A nanobody against an RNA methyltransferase from Pseudomonadota

A tryptophan on one of the target's strands is the landmark of this site, the only aromatic residue on a surface formed by strands, loops and a helical stretch. The target is an RNA methyltransferase from Pseudomonadota, possibly a single domain of it, and the binder is a 121-residue nanobody. All structures here are predicted, and every effect on binding is judged from the modelled interface rather than measured.

Target sequence: MCLGIPVQVLECGAHFARCVGRNGEVRIDLSLVGAQPVGSWLLCFLDAAREVIDAERAASINAALNALAAVQSGETDLSAFFADLDREPQLPEFLRTQTS

Starting nanobody: DVQLQESGGGSVQAGGSLTLSCTASGLISSSNSMGWYRQAPGKERELIATILSDGRASYKDSVQGRFIITRDNTGDNTKSTVTLQMNRLKPEDTAVYYCNTMDYDYAKETWGQGTRVTVSS

Structure prediction before any mutation:
Amino acid sequence: MCLGIPVQVLECGAHFARCVGRNGEVRIDLSLVGAQPVGSWLLCFLDAAREVIDAERAASINAALNALAAVQSGETDLSAFFADLDREPQLPEFLRTQTS
Amino acid sequence: DVQLQESGGGSVQAGGSLTLSCTASGLISSSNSMGWYRQAPGKERELIATILSDGRASYKDSVQGRFIITRDNTGDNTKSTVTLQMNRLKPEDTAVYYCNTMDYDYAKETWGQGTRVTVSS
């Protein structure tokens, strides 16, 4: 399973968008989602947009990516990464598949 | 928490220049961006320029070549100042300009109160 990265549209063309995210500017193929307004968040994988997401979803996905990085570095307390809502948290599916 | 202090703005004749400044304190992670959105009357807010903590900048096409965003970080990124130099201003640049930060590690977005820029023809 490959990880998706949230990015935000800076400038949108018909088939590609210039986007910006945690890893800098990236050109994103829009074939699956269509043209999107400036400021839209996209969940991207292999430089292609898979899904249009909102800012809250983008924030949650970035938190999960940070939790994955913390597990890979030996961090064992993940509760802080899921404490931003008064809800019963659940690990993202991709994190659960990497616990071994 | 991130705190933002905005400055600059005001009124200028077409063709003139203005500089906006925004200082963010409390940015915890090195994985963040700062930048500006603007909102003209009756229009949606739009992202116009952004700059990552490592200095990589991106611009909306309509401002590229006229606006320059720069960033000066202090220490371990706990205090950062971004500057937007706006040159060759046009009446369509009239808007309220909002400083914005995105902290990717904590998934937290913070907005300034807005700075009015008016460009007269």

Numbering is sequential along each chain, with no antibody scheme. At the start, the binder's CDR3 rests on the target tryptophan, W41, and reaches target G21 in a loop and A59 and N66 in the helical region. CDR2 lies along target R18, V20, N23 and E25, while framework residues meet target Q8, L10, E11 and R18. Each trial makes substitutions in the binder and is compared with the template, the best design up to that point.

Trial 1. Y106E+A107G gives a predicted loss. In the template, CDR3 residue A107 rests against target A59, and Y106 has no steady contact. The variant cannot be placed on the target with confidence. Glycine removes a nonpolar contact and may loosen the loop, while glutamate adds a charge, so either could be responsible. The starting design remains the template.

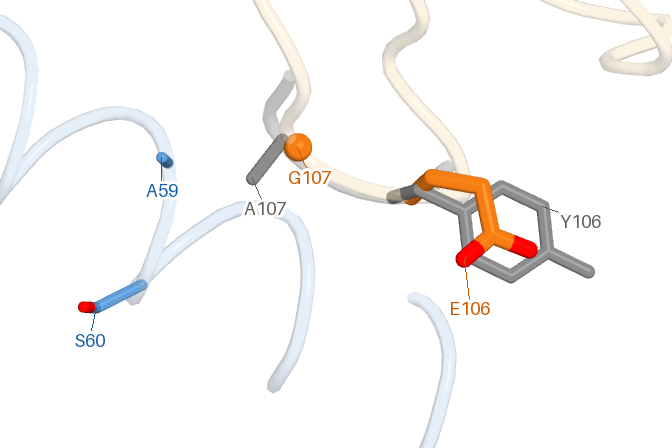
Y106E+A107G near target A59 and S60, with old side chains in gray, new ones in orange and target residues in blue. Only one of the repeated predictions is pictured each time, with dashes for its possible hydrogen bonds; the text counts only contacts that most of the models share.

Trial 2. S58W is computed to be unfavorable and is dropped. The CDR2 serine hydrogen-bonds to target E25, and with tryptophan no reliable binding pose emerges. The rigid double ring may fit poorly here in the starting arrangement, and it lacks the hydroxyl that serine offers the carboxylate.

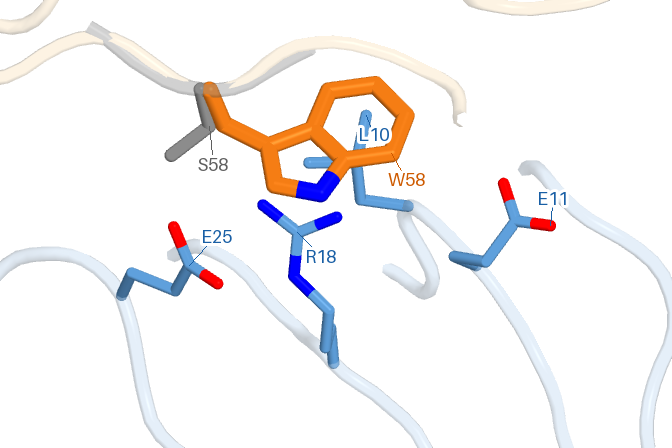
S58W with target L10, E11, R18 and E25.

Trial 3. With R56K+Y104Q, the modelled interaction gets weaker. R56 in CDR2 donates a hydrogen bond to the backbone of target N23, and Y104 in CDR3 lies against target G21 and W41. Lysine keeps the charge but changes the hydrogen-bonding geometry, and glutamine gives up a flat aromatic face. The pose becomes uncertain, the two effects cannot be separated, and neither substitution is kept.

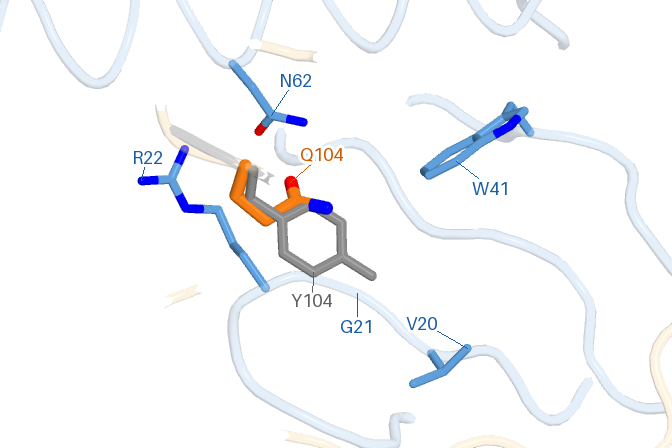
Y104Q with target V20, G21, R22, W41 and N62.

Trial 4. The modelled interface deteriorates with L52F+Y59D, leaving the template as it is. In CDR2, L52 only grazes target V20, G21 and G24, and Y59 hydrogen-bonds through its backbone to target R18. Aspartate could in principle make the same backbone bond, so these contacts do little to explain why the variant has no dependable pose. Crowding by phenylalanine or a disturbed CDR2 are both possible.

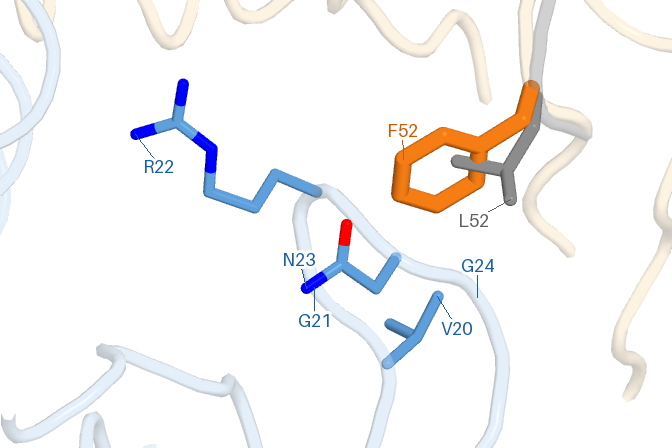
L52F beside target V20 and the G21 to G24 stretch.

Trial 5. D54N leaves predicted binding about the same. The CDR2 aspartate has no steady contact, and the asparagine just brushes target E25. The pose shifts: binder L52 and R56 now pack against E25, but R56 comes near the like-charged target R18. Binder L47 leaves target L10, and binder D61 moves away from the acidic target E11. These changes appear to cancel, and the template keeps D54.

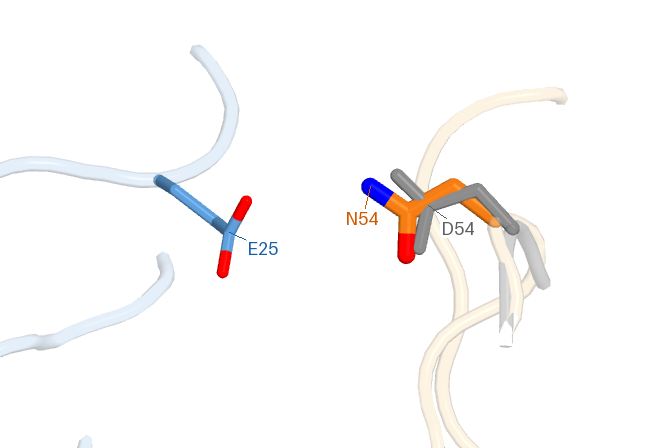
D54N beside target E25.

Trial 6. Y104R on its own brings a predicted loss and is set aside. The tyrosine's packing against target G21 and W41 gives way to a complex with no well-defined pose. This suggests that a flexible, charged side chain is a poor replacement for a ring lying against a glycine and a tryptophan.

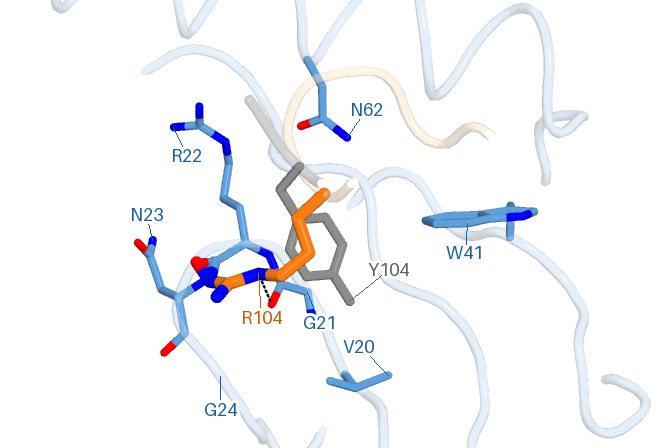
Y104R with target V20 to G24, W41 and N62.

Trial 7. D54N+D105I gives a predicted gain and becomes the template. CDR3 residue D105 has hydrogen bonds to target N66, whereas I105 only lightly touches target R22 and N66. N54 again brushes target E25. The pose shifts so that binder L52 and R56 pack against E25, R56 forms a salt bridge with it, and binder D61 leaves target E11. Since D54N alone is neutral, D105I probably makes the difference, at least alongside N54. Its own contacts are slight, so the benefit may come from how the whole binder settles.

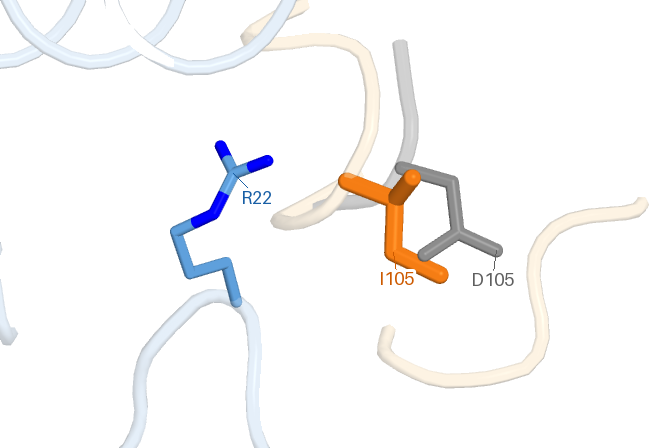
D105I beside target R22.

Trial 8. R56Q+I105D is computed to be unfavorable. R56 packs against target R18 and E25 and pairs with the E25 charge, while Q56 merely skims target N23, G24 and E25. D105 recovers its hydrogen bond to target N66. The pose moves again, and binder S31 loses target G21, L47 loses V38 and L52 loses V20. New contacts from binder L47, T50 and S58 to target Q8, V20 and E25, respectively, do not appear to compensate. The lost salt bridge and the returning aspartate could both matter, and the template retains R56 and I105.

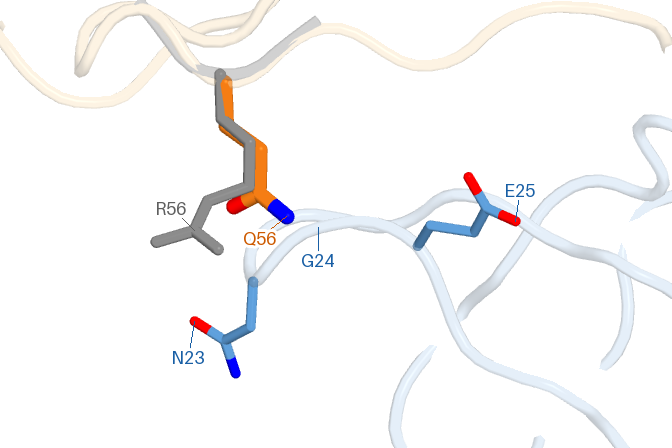
R56Q with target N23, G24 and E25.

Trial 9. A predicted loss follows Y104I+Y106R, and the pair is discarded. In the current template, Y104 hydrogen-bonds to target Q8 and packs against Q8, V20, G21 and W41, while Y106 is at the edge of target N66. The variant finds no convincing pose. Isoleucine is hydrophobic but lacks the ring and the hydroxyl, which is a plausible cause, although the added arginine may contribute.

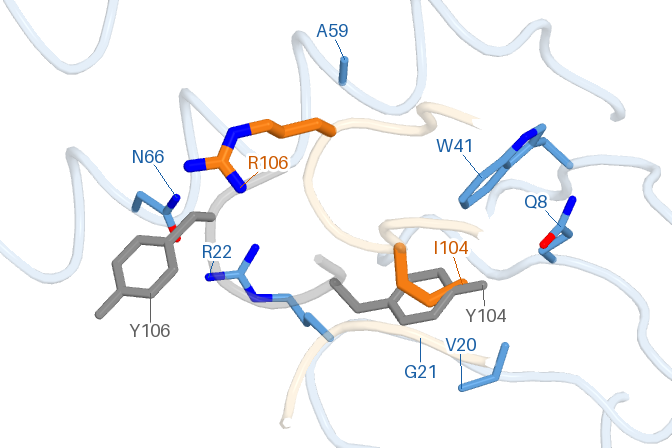
Y104I+Y106R with target Q8, V20, G21, W41, A59 and N66.

Trial 10. With L52I+Y59P, the modelled interface deteriorates sharply. L52 now sits against target L10, V20 and E25, and Y59 has no steady contact. The variant's placement is unresolved. Isoleucine branches closer to the backbone than leucine and may fit this patch less well, while proline removes a backbone NH and could distort the end of CDR2. Neither is carried forward.

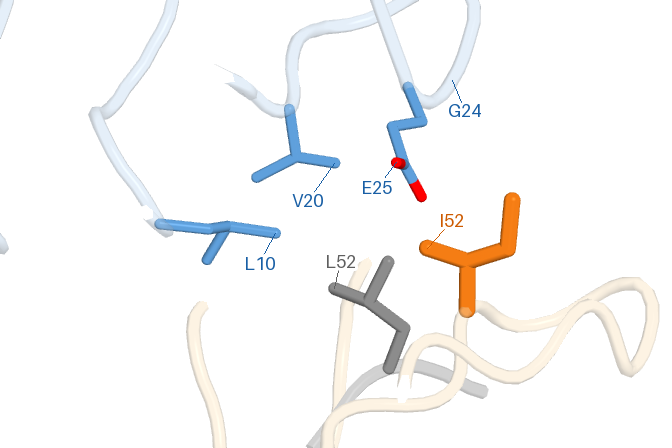
L52I with target L10, V20, G24 and E25.

Trial 11. A107I produces a large predicted gain and becomes the template. Alanine reaches only target A59, but isoleucine packs against target W41, A58, A59 and N62. Binder S58 also gains contact with target E11. The larger nonpolar side chain appears to fill the space between the tryptophan and the helical surface, where small alanines leave room for it.

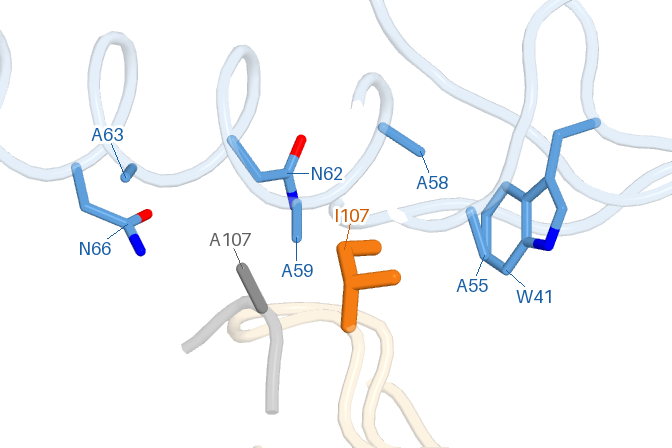
A107I with target W41, A55, A58, A59, N62, A63 and N66.

Trial 12. The modelled interaction gets much weaker with I107P. Isoleucine's contacts with target W41, A58, A59 and N62 have no clear counterpart, because the variant lacks a trustworthy pose. Proline is also nonpolar, but its ring folds back onto the backbone, so it probably reaches less far and constrains CDR3. I107 stays.

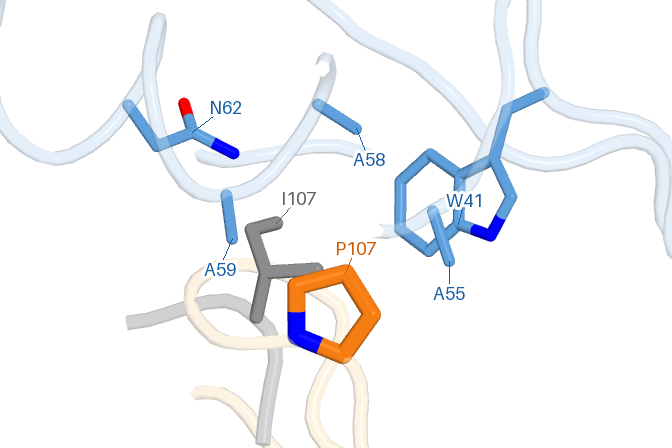
I107P with target W41, A55, A58, A59 and N62.

Trial 13. Y104K is computed to be strongly unfavorable and is not kept. The template's Y104 packs against target Q8, V20, G21 and W41, hydrogen-bonds to Q8 and makes a backbone hydrogen bond to target N62. With lysine, the binder's position is uncertain. As with arginine, the likely problem is trading a broad ring for a charged chain on a largely nonpolar patch.

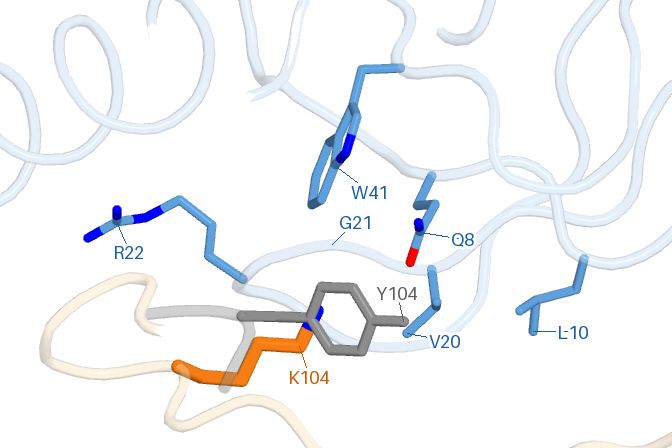
Y104K with target Q8, L10, V20, G21, R22 and W41.

Trial 14. S31G+Y106L results in a predicted loss, so the template stands. S31 in CDR1 hydrogen-bonds to the backbone of target G21 and packs against target R22, whereas glycine makes no steady contact. L106 skims target A59 and N66, little more than the tyrosine does, and binder T50 loses target L10. The lost CDR1 contacts may be the cause, but an effect of Y106L cannot be excluded.

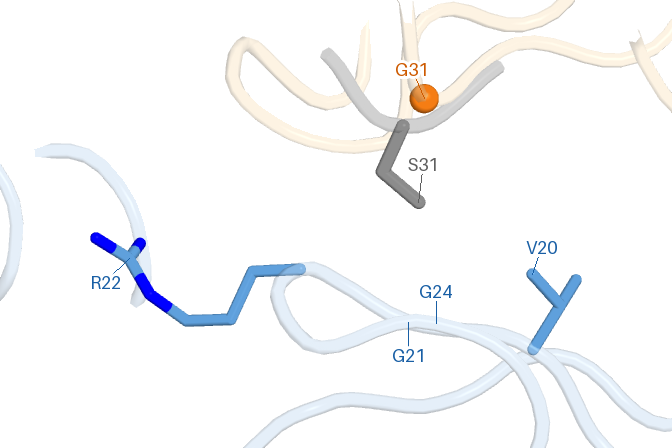
S31G with target V20, G21, R22 and G24.

Trial 15. The modelled interface improves with S58Y+I107V, which becomes the template. S58 touches target E11 and hydrogen-bonds to target R18. Y58 spreads across target L10, E11 and R18 and hydrogen-bonds to target E25, although binder T50 loses L10. V107 keeps the same partners as isoleucine. The new contacts point toward the tyrosine, but neither substitution is tested alone. Unlike the tryptophan of trial 2, tyrosine has a hydroxyl for E25, and it also enters a pose that has since shifted.

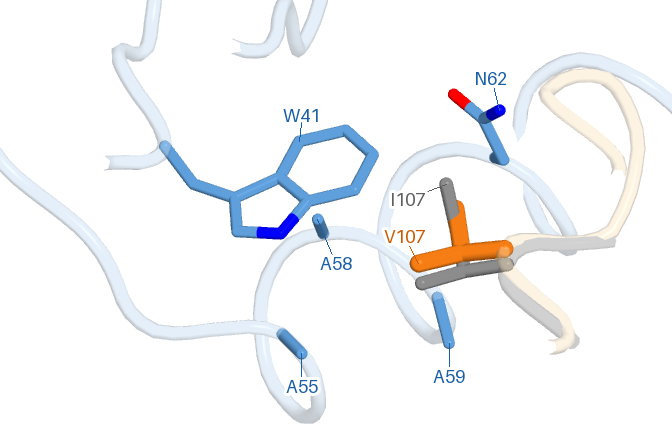
I107V with target W41, A55, A58, A59 and N62.

Trial 16. N54G makes no appreciable difference to the modelled interaction. The asparagine hydrogen-bonds to target E25 in this template, and glycine has no steady contact. The bond seems dispensable, perhaps because binder R56 and Y58 already engage the same glutamate. The template keeps N54.

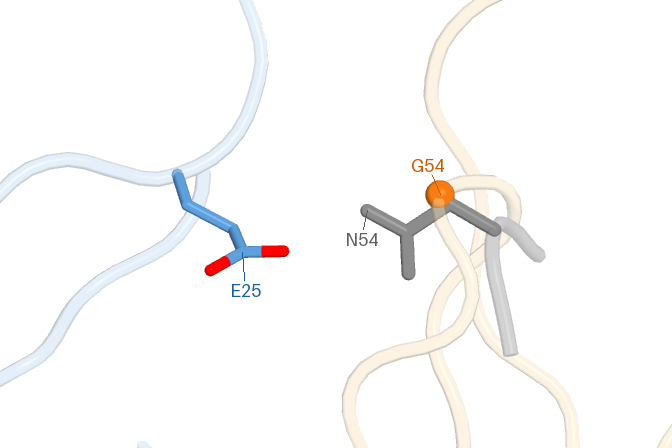
N54G beside target E25.

Trial 17. Y104A+I105R leads to a large predicted loss and is dropped. A104 retains contact with target G21 and the backbone bond to N62, but loses Q8, V20 and W41. R105 packs against target R22 as isoleucine does, bringing like charges together, and its backbone bond moves from target N62 to N66. Binder S31 and N54 lose their contacts, while L47, T50 and Y106 pick up target V38, L10 and N66, respectively. Removing the ring is a likely cause, given trials 6 and 13, though the arginine may add to it.

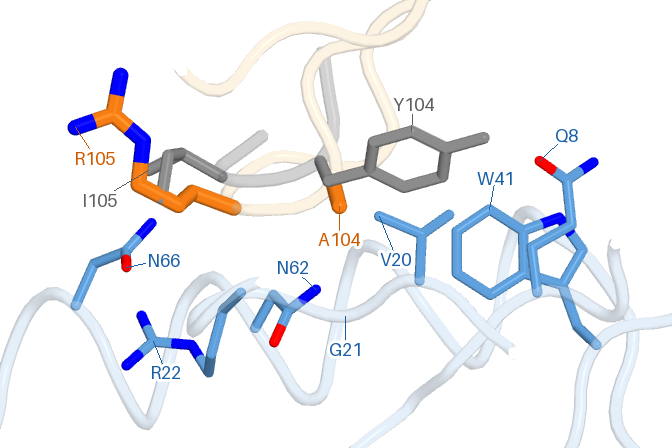
Y104A+I105R with target Q8, V20, G21, R22, W41, N62 and N66.

Trial 18. S31Q is computed to be about neutral, and the template keeps serine. Glutamine still packs against target R22 but lacks the hydrogen bond to the backbone of target G21. That bond therefore appears replaceable. If position 31 contributes to the loss in trial 14, the R22 contact is the more likely reason.

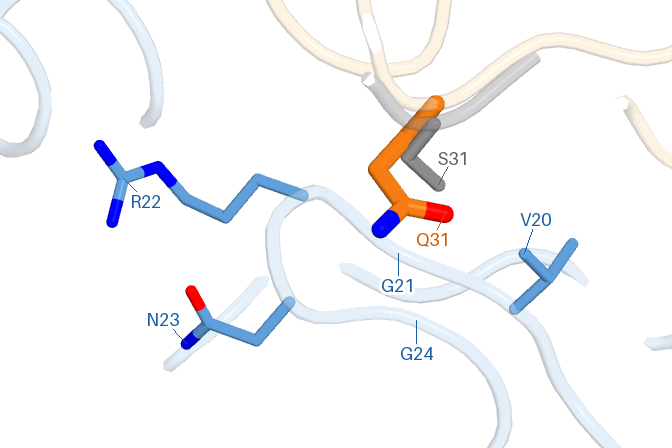
S31Q with target V20, G21, R22, N23 and G24.

The best design overall is the template from trial 15, which differs from the start by D54N+S58Y+D105I+A107V. Its interface is modelled with confidence and is predicted to be far better than the starting one.

Final nanobody: DVQLQESGGGSVQAGGSLTLSCTASGLISSSNSMGWYRQAPGKERELIATILSNGRAYYKDSVQGRFIITRDNTGDNTKSTVTLQMNRLKPEDTAVYYCNTMDYIYVKETWGQGTRVTVSS

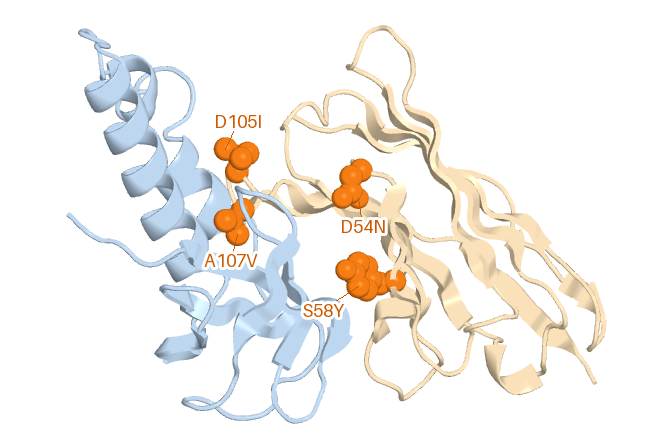
The whole final complex, with the target in pale blue, the binder in pale orange and side chains that differ from the start as orange spheres.

The predictions favor a binder that surrounds target W41 with CDR3 side chains. Position 104 is best served by tyrosine, whose ring covers target V20, G21 and W41 and which hydrogen-bonds to Q8. Position 107 wants a branched nonpolar residue, isoleucine or valine, between W41 and target A58, A59 and N62. Binder M102 also lies against W41, though it is never varied. At 105, next to target R22, isoleucine is preferred to aspartate in the combinations tried.

On the CDR2 side, the favored arrangement has L52 against target L10, V20 and E25, R56 in a salt bridge with E25, and Y58 lying across L10, E11 and R18 while bonding to E25. The evidence for these comes from paired substitutions and is less direct. Position 54 is tolerant, and position 31 accepts serine or glutamine against target R22.

The predictions most clearly disfavor positive charge at 104 and proline at 107, along with tryptophan at 58 in the starting pose. Every other replacement of Y104 also belongs to a variant with a predicted loss. Overall, they favor close packing around W41 and across the strands, while some individual hydrogen bonds can be given up at little computed cost.